Scientist: The target is a YdhG-like domain-containing protein from Bacteroidota, possibly just one domain of it.

Its sequence: MSSKNVTDFIANLDHPFKKEFLELRKVILENIPNGNEHIKWNAPSYQINDTDFLTFKLMPPKNIQLVFHRGAKVKEMPKDKLIEDAFGLLKWAANDRAVATFNSMEEVENLKFQLIETINKWVKAL

The starting antibody Fv: VH: QVQLQQSGPELVRPGVSVKISCKGSGHNFTDYTMHWVRQSHVKSLEWIGVIGGYTGYANYNQRFKGKATMTVDKSSSTAYLELARLTSEDSAIYYCSRGRGSETDPEGYWGQGTTLTVSS VL: DIMLTQSPLSLPVSLGDQASISCRSSQGLLRGDGNNALEWYLQKPGQSPKLLIYKASNRLSGVPDRFSGSGSGTDFILKISRVEAEDLGVYYCFQSLFMPFTFGGGTKLEIK

The predicted pose of the binder on its target:
């Protein structure tokens, strides 16, 4: 469910990778049926059960990135990476924070399956 | 111990459909993806596609779109490959293979193969 | 589609020989995580394929150290330092960077 604030954000978005962003947004929304969309950190962000777990990173405007995380509330750091990343999609910043990067529409299309599976694994691990 | 047990050999007439099964055990089926691969004398190993064990989302090699349909049954830990409008060119050994879960885990597990013979 | 070309198609050896198998990709196989999405499989007669090497150079646990994988970009090599009878069969390279995933055509390692 998208808020009016996200709709306004998209209407005003001037980004060289806007088409890629829109396709990734569609994939995310289709794969979080009980989730919510809102603006956090100046970009669309996605919640399951009041926990933000996936947030767009649109700056710098040279690609589109998706940040996988566990929200703002401090929790015990996992002993190992939160999920097994069999596809090599993620670059890890911490055991519970990782980034997927998309540099073109071709990459969005070619990594769509991997993204869907990664979202599912991350949500199950929350 | 991870095992993938496939259904037995099939001998069928052209024009019919067949459904091959692949039952996983020794692991949490829904945590993994399942790949389907065929092997023939003419074209050797061909990747058919992959399906998510939990999501049921499938990605098909374009060469098999309309020919192959992949499904999963989470409750029985079983993946299925259905092949339609069979011709003699579909005669091959069909394998399921579980997607790998980590960088160091021996998770490249394969089923034993299902031989399909399409004979007029 | 990413094409993988293996050479040679057949590699006759004597036991104890060194063997070298090439896999050339039509495009680079580097993933976003910095690893090459290239695997090597061995299929022994009457068996399903078995994984030997992943990420171009990482041996799967239990694979003897006489097997080594190397290369990056588009050119990859599997080496066997001292061939044993159990190493005979068909070797395939496989890319898992972009769907559809693809196999090389195979290299048959066989006795002279």
């Amino acid at each position: 469910m998208s808020s009016k604030n996200v709709t306004d954000f998209i209407a005003n978005l001037d980004h060289p990778f806007k088409k890629e962003f829109l396709e990734l947004r569609k994939v995310i929304l289709e794969n979080i049926p009980n989730g919510n969309e809102h603006i956090k950190w100046n970009a669309p962000s996605y919640q399951i059960n009041d926990t933000d777990f996936l947030t767009f990173k649109l700056m710098p405007p040279k690609n589109i990135q998706l940040v996988f995380h566990r929200g703002a509330k401090v929790k015990e750091m996992p002993k190992d990476k939160l999920i097994e990343d069999a596809f090599g999609l993620l670059k890890w910043a911490a055991n519970d924070r990782a980034v997927a990067t998309f540099n073109s529409m071709e990459e969005v299309e070619n990594l769509k399956f991997q993204l869907i599976e990664t979202i599912n694994k991350w949500v199950k691990a929350l | 111990q991870v095992q993938l047990q496939q259904s037995g050999p099939e001998l069928v007439r052209p024009g019919v459909s067949v459904k091959i099964s692949c039952k996983g055990s020794g692991h949490n089926f829904t945590d993994y993806t399942m790949h389907w691969v065929r092997q023939s004398h003419v074209k050797s190993l061909e990747w058919i596609g992959v399906i998510g064990g939990y999501t049921g989302y499938a990605n098909y090699n374009q060469r098999f779109k309309g020919k192959a349909t992949m499904t999963v049954d989470k409750s029985s830990s079983t993946a299925y490959l259905e092949l339609a409008r069979l011709t003699s060119e579909d005669s091959a050994i069909y394998y399921c293979s579980r997607g790998r879960g980590s960088e160091t885990d021996p998770e490249g597990y394969w089923g034993q193969g299902t031989t399909l013979t399409v004979s007029s | 589609d990413i094409m993988l070309t293996q050479s040679p198609l057949s590699l006759p050896v004597s036991l104890g020989d060194q063997a070298s198998i090439s896999c050339r990709s039509s495009q680079g196989l580097l993933r976003g995580d910095g690893n090459n999405a290239l695997e090597w499989y061995l299929q022994k007669p009457g068996q399903s394929p078995k994984l030997l090497i992943y990420k171009a150079s990482n041996r799967l646990s239990g694979v003897p150290d006489r097997f080594s994988g190397s290369g990056s970009g588009t050119d990859f090599i599997l080496k066997i330092s001292r061939v044993e009878a159990e190493d005979l069969g068909v070797y395939y390279c496989f890319q898992s960077l972009f769907m559809p995933f693809t196999f090389g055509g195979g290299t048959k390692l066989e006795i002279k």

Where is the site?

Colleague: It covers a helical stretch from target E107 to K124, a loop from E84 to L90, and nearby strand residues. Numbering runs sequentially along each chain, without an antibody scheme. All the structures and binding effects here are computed, not measured.

Scientist: In the first trial, is heavy Y54D expected to keep, gain or lose binding?

Colleague: Likely to gain. In CDR-H2, the tyrosine rests against target N120. Aspartate hydrogen-bonds to N120 and forms a salt bridge with target K124, so an acid seems to suit this polar, positive spot. This becomes the working design.

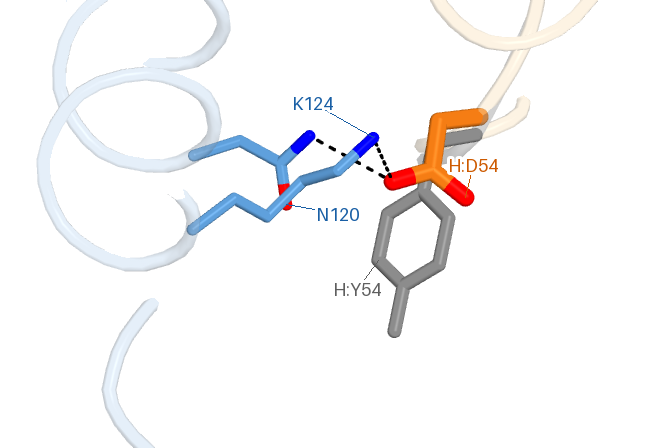
Heavy Y54D near target N120 and K124, with the old side chain gray, the new one orange and target residues blue. Dashes in these pictures mark polar contacts in a single prediction; the description keeps to bonds found in a majority of the models.

Scientist: What's the likely effect of adding light G32R?

Colleague: Likely a gain. The CDR-L1 glycine makes a backbone hydrogen bond with target G88. Arginine instead bonds to the backbone of target T101 and pairs with E107, plausibly helping by reaching partners that glycine cannot. The working design now carries both mutations.

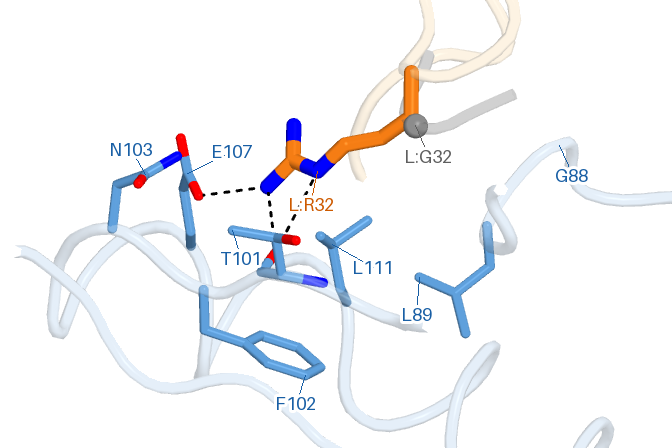
Light G32R with target G88, T101 and E107.

Scientist: Up, down or flat: predicted binding after heavy Y57W?

Colleague: Down. This CDR-H2 tyrosine lies against target F113 and I116. Tryptophan keeps both and adds K112, so the contacts don't explain the drop, though the larger ring may fit less comfortably. Tyrosine stays.

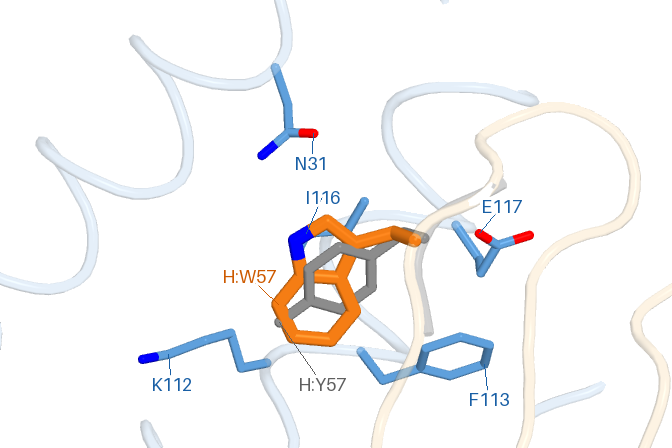
Heavy Y57W with target K112, F113 and I116.

Scientist: Is light D33N expected to keep, gain or lose binding?

Colleague: Likely to keep it. The CDR-L1 aspartate sits against target G88, which asparagine only grazes. Hydrogen bonds elsewhere come and go, and light R32 loses its bond to target T101. The charge at light 33 seems dispensable, but the working design is unchanged.

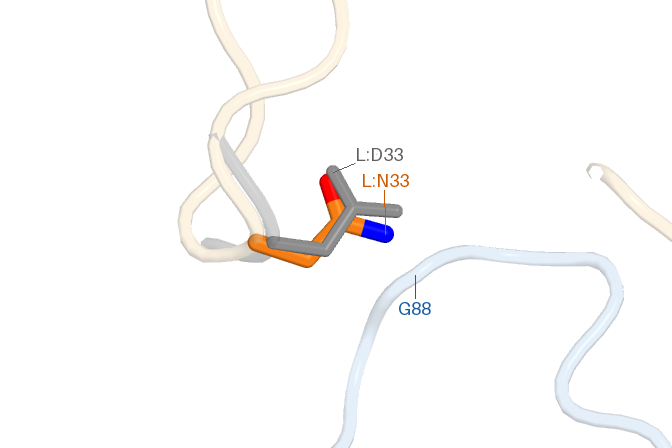
Light D33N beside target G88.

Scientist: What's the likely effect of heavy G101T?

Colleague: Likely no real change. The CDR-H3 glycine's backbone hydrogen-bonds to target K121. Threonine loses that and merely brushes target E84, A86 and K121, suggesting the bond matters little. Glycine stays.

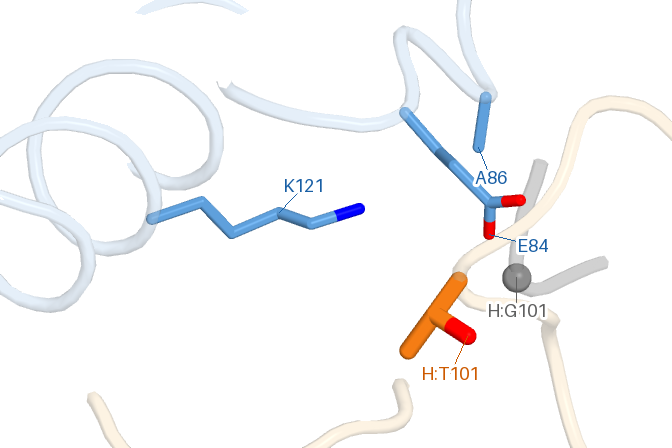
Heavy G101T with target E84, A86 and K121.

Scientist: Predicted binding after heavy T55R: up, down or flat?

Colleague: Down. The CDR-H2 threonine hydrogen-bonds to target E117 and nestles against E117 and N120. Arginine still touches N120 but leaves E117 to bond with target N31. That seems a poor exchange, so threonine stays.

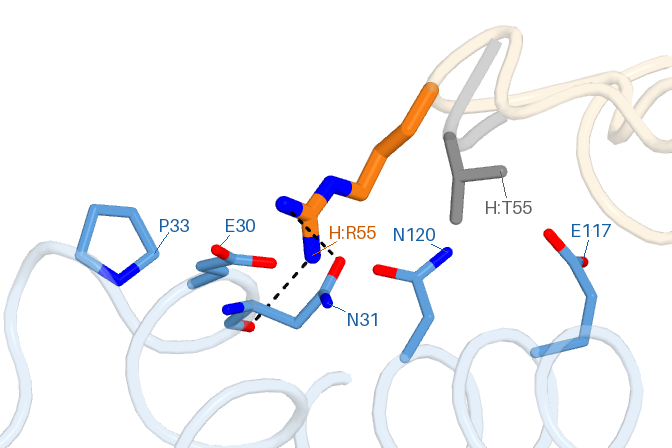
Heavy T55R with target N31, E117 and N120.

Scientist: Should heavy D54T keep, gain or lose binding?

Colleague: Likely to lose it. Threonine hardly reaches target N120 and K124, giving up aspartate's hydrogen bond and salt bridge. A small polar residue apparently isn't enough, and aspartate remains.

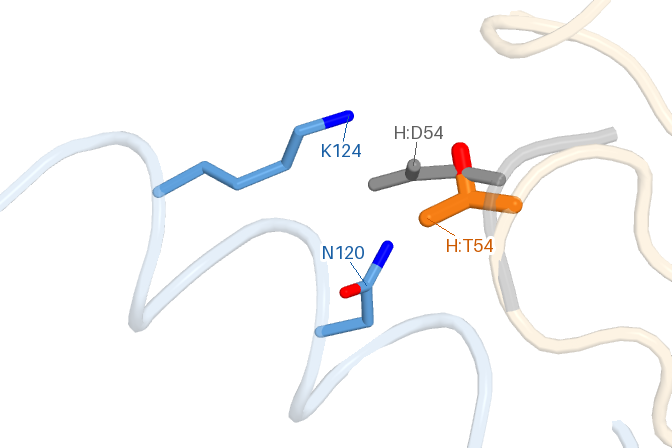
Heavy D54T with target N120 and K124.

Scientist: What's the likely effect of light R32H?

Colleague: Likely no real change. Histidine keeps the hydrogen bond to target T101's backbone but lacks the E107 salt bridge. Arginine's advantage over glycine therefore probably doesn't depend on that charge pair. The working design keeps arginine.

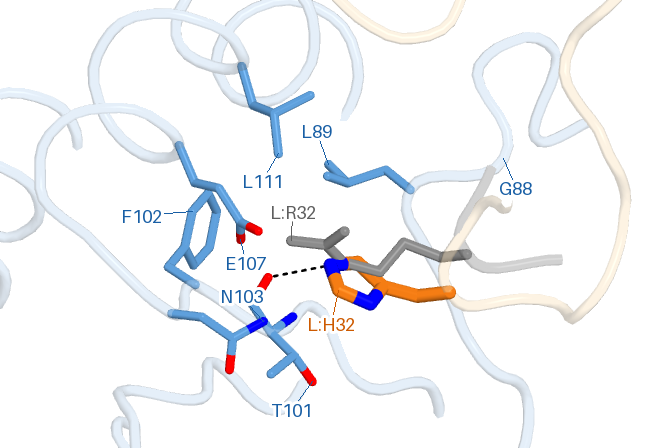
Light R32H with target T101 and E107.

Scientist: Up, down or flat for heavy T55N in the predictions?

Colleague: Down. Asparagine still hydrogen-bonds to target E117 but loses the close fit against E117 and N120, while heavy D54 loses its bond to N120. With arginine also worse, threonine's compact, branched shape seems to matter, and it is retained.

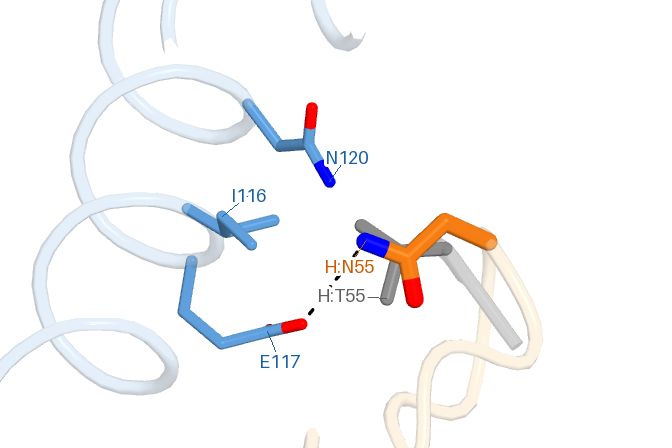
Heavy T55N with target E117 and N120.

Scientist: Is light F98Y expected to keep, gain or lose binding?

Colleague: Likely to keep it. In CDR-L3, either ring lies against target N110 and L111, and the added hydroxyl finds no hydrogen-bond partner on the target. Phenylalanine stays.

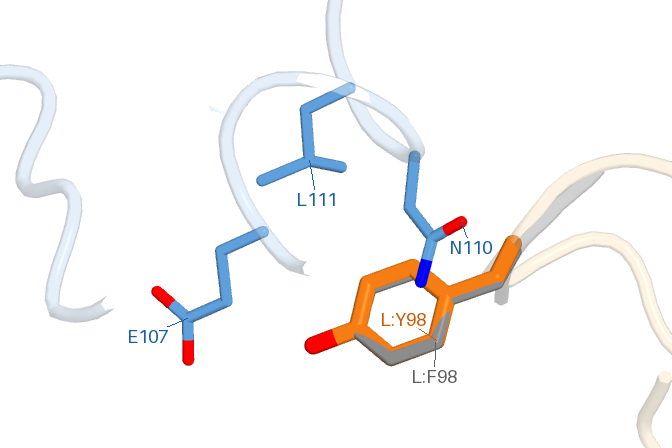
Light F98Y with target E107, N110 and L111.

Scientist: What's the likely effect of heavy G101K?

Colleague: Likely little change. Like threonine, lysine gives up the backbone bond to target K121 and only skims E84, A86 and K121. It forms no salt bridge with E84, so its charge appears unused. Glycine remains.

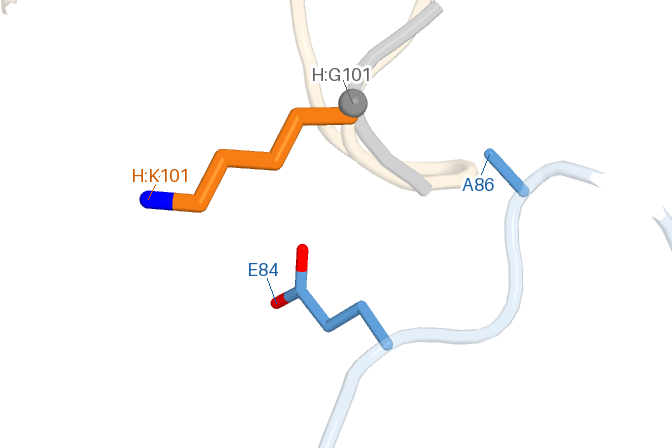
Heavy G101K near target E84 and A86.

Scientist: Up, down or flat: modelled binding after heavy G52N?

Colleague: Flat. The CDR-H2 glycine scarcely meets target F113 and E117. Asparagine presses against E117 and hydrogen-bonds to it, but heavy T55 loses its bond to E117 and heavy D54 its bond to N120. Gains and losses may cancel, and the mutation isn't kept.

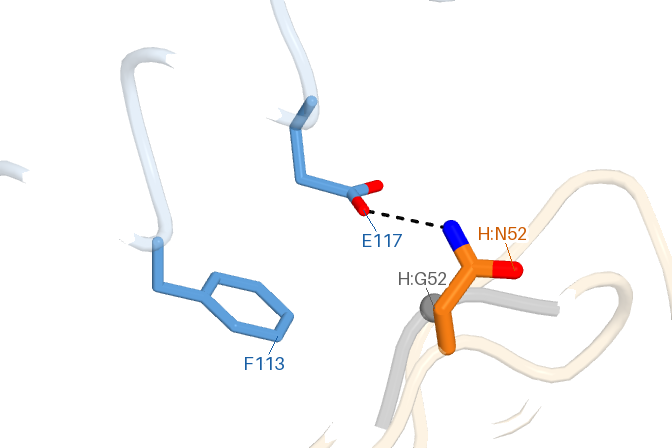
Heavy G52N with target F113 and E117.

Scientist: Should light D33S keep, gain or lose binding?

Colleague: Likely to keep it. Serine touches target G88 as aspartate does and adds a backbone-to-backbone hydrogen bond there. That bond needs no particular side chain and brings no clear benefit. Aspartate stays.

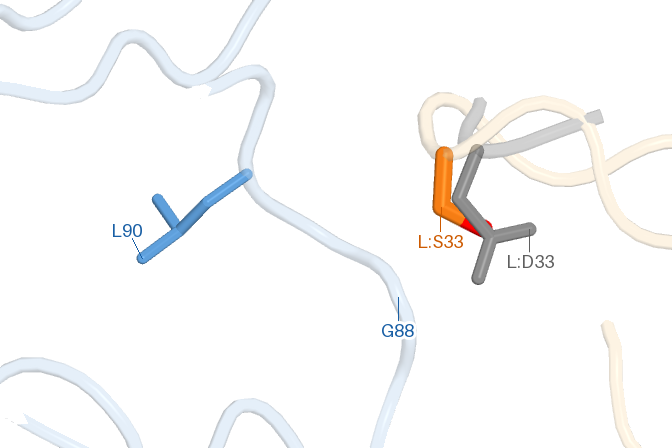
Light D33S with target G88 and L90.

Scientist: What's the likely effect of light M99T?

Colleague: Likely a large gain. The CDR-L3 methionine leans on target F113. Threonine gives that up and bonds to target N110's backbone through both its own backbone and its hydroxyl. The shorter side chain may let the loop settle closer. Light R31 and R32 also gain contacts along target F87 to L89, but these appear in trials without improvement too, so N110 is the likelier explanation. The mutation joins the working design.

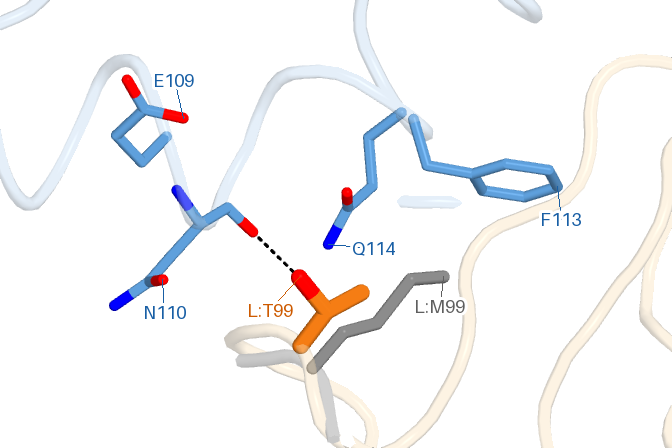
Light M99T with target N110, F113 and Q114.

Scientist: From there, is predicted binding up, down or flat after light D33E?

Colleague: Flat. Glutamate keeps the contact and backbone bond that aspartate now has with target G88. It also brings its negative charge near target D85, and light R31 loses contacts with A86 and F87, without evident cost. Aspartate remains.

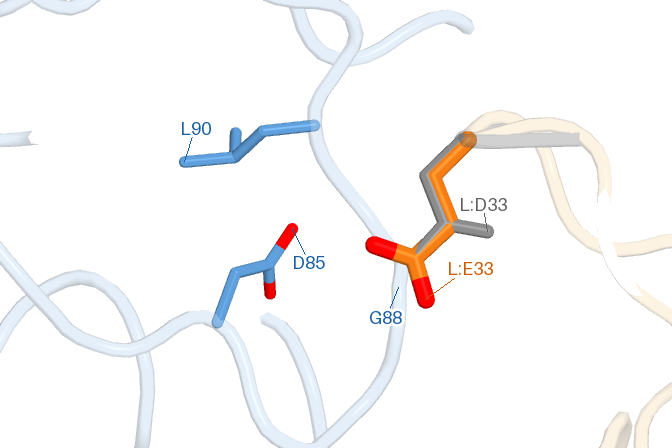
Light D33E with target D85, G88 and L90.

Scientist: Is heavy T104S expected to keep, gain or lose binding?

Colleague: Likely to keep it. Both residues at this CDR-H3 position only graze target E84, so removing a methyl group probably matters little. Threonine stays.

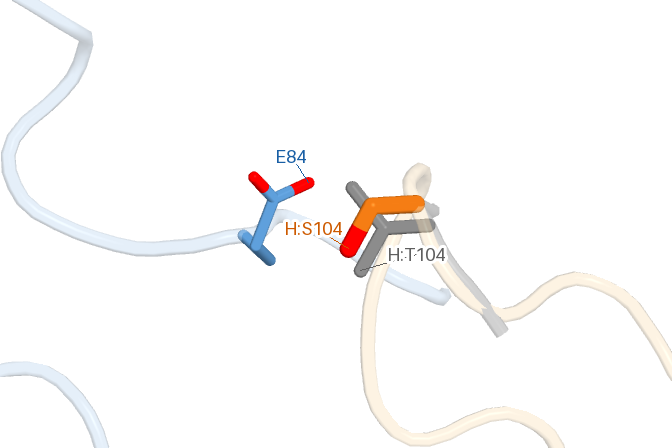
Heavy T104S near target E84.

Scientist: Which design is best overall?

Colleague: The one with heavy Y54D + light G32R + light M99T. It is predicted to bind far better than the start, with a confidently modelled interface.

Its sequence: VH: QVQLQQSGPELVRPGVSVKISCKGSGHNFTDYTMHWVRQSHVKSLEWIGVIGGDTGYANYNQRFKGKATMTVDKSSSTAYLELARLTSEDSAIYYCSRGRGSETDPEGYWGQGTTLTVSS VL: DIMLTQSPLSLPVSLGDQASISCRSSQGLLRRDGNNALEWYLQKPGQSPKLLIYKASNRLSGVPDRFSGSGSGTDFILKISRVEAEDLGVYYCFQSLFTPFTFGGGTKLEIK

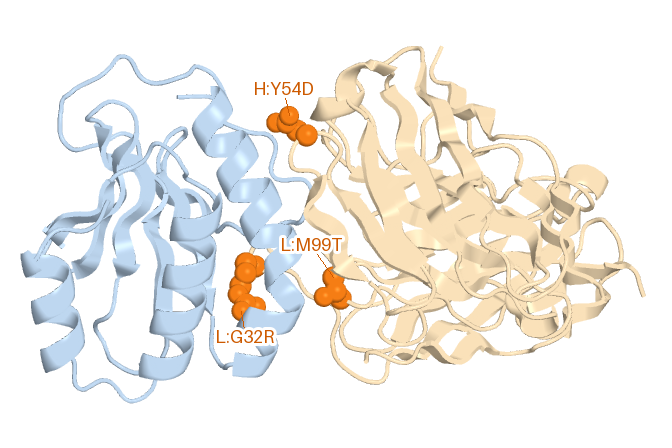
The final complex, with the target pale blue, the binder pale orange and the side chains that differ from the start as orange spheres.

Scientist: So what does this target want from a binder?

Colleague: The predictions favor an acid at heavy 54 facing target N120 and K124, a compact threonine at heavy 55 against E117, and tyrosine at heavy 57 over F113 and I116. Heavy T33, V50 and N59 also surround target F113, though they are untested.

On the light chain, they favor threonine at 99 bonding to target N110's backbone, and arginine or histidine at 32 reaching toward T101. Either phenylalanine or tyrosine serves at light 98 against N110 and L111. Light 33 and heavy 52, 101 and 104 tolerate the substitutions tried without benefiting.

They argue against tyrosine or threonine at heavy 54, arginine or asparagine at heavy 55, tryptophan at heavy 57, glycine at light 32 and methionine at light 99. Also avoid judging a mutation by its new contacts alone, since these can come at the expense of its neighbors' bonds.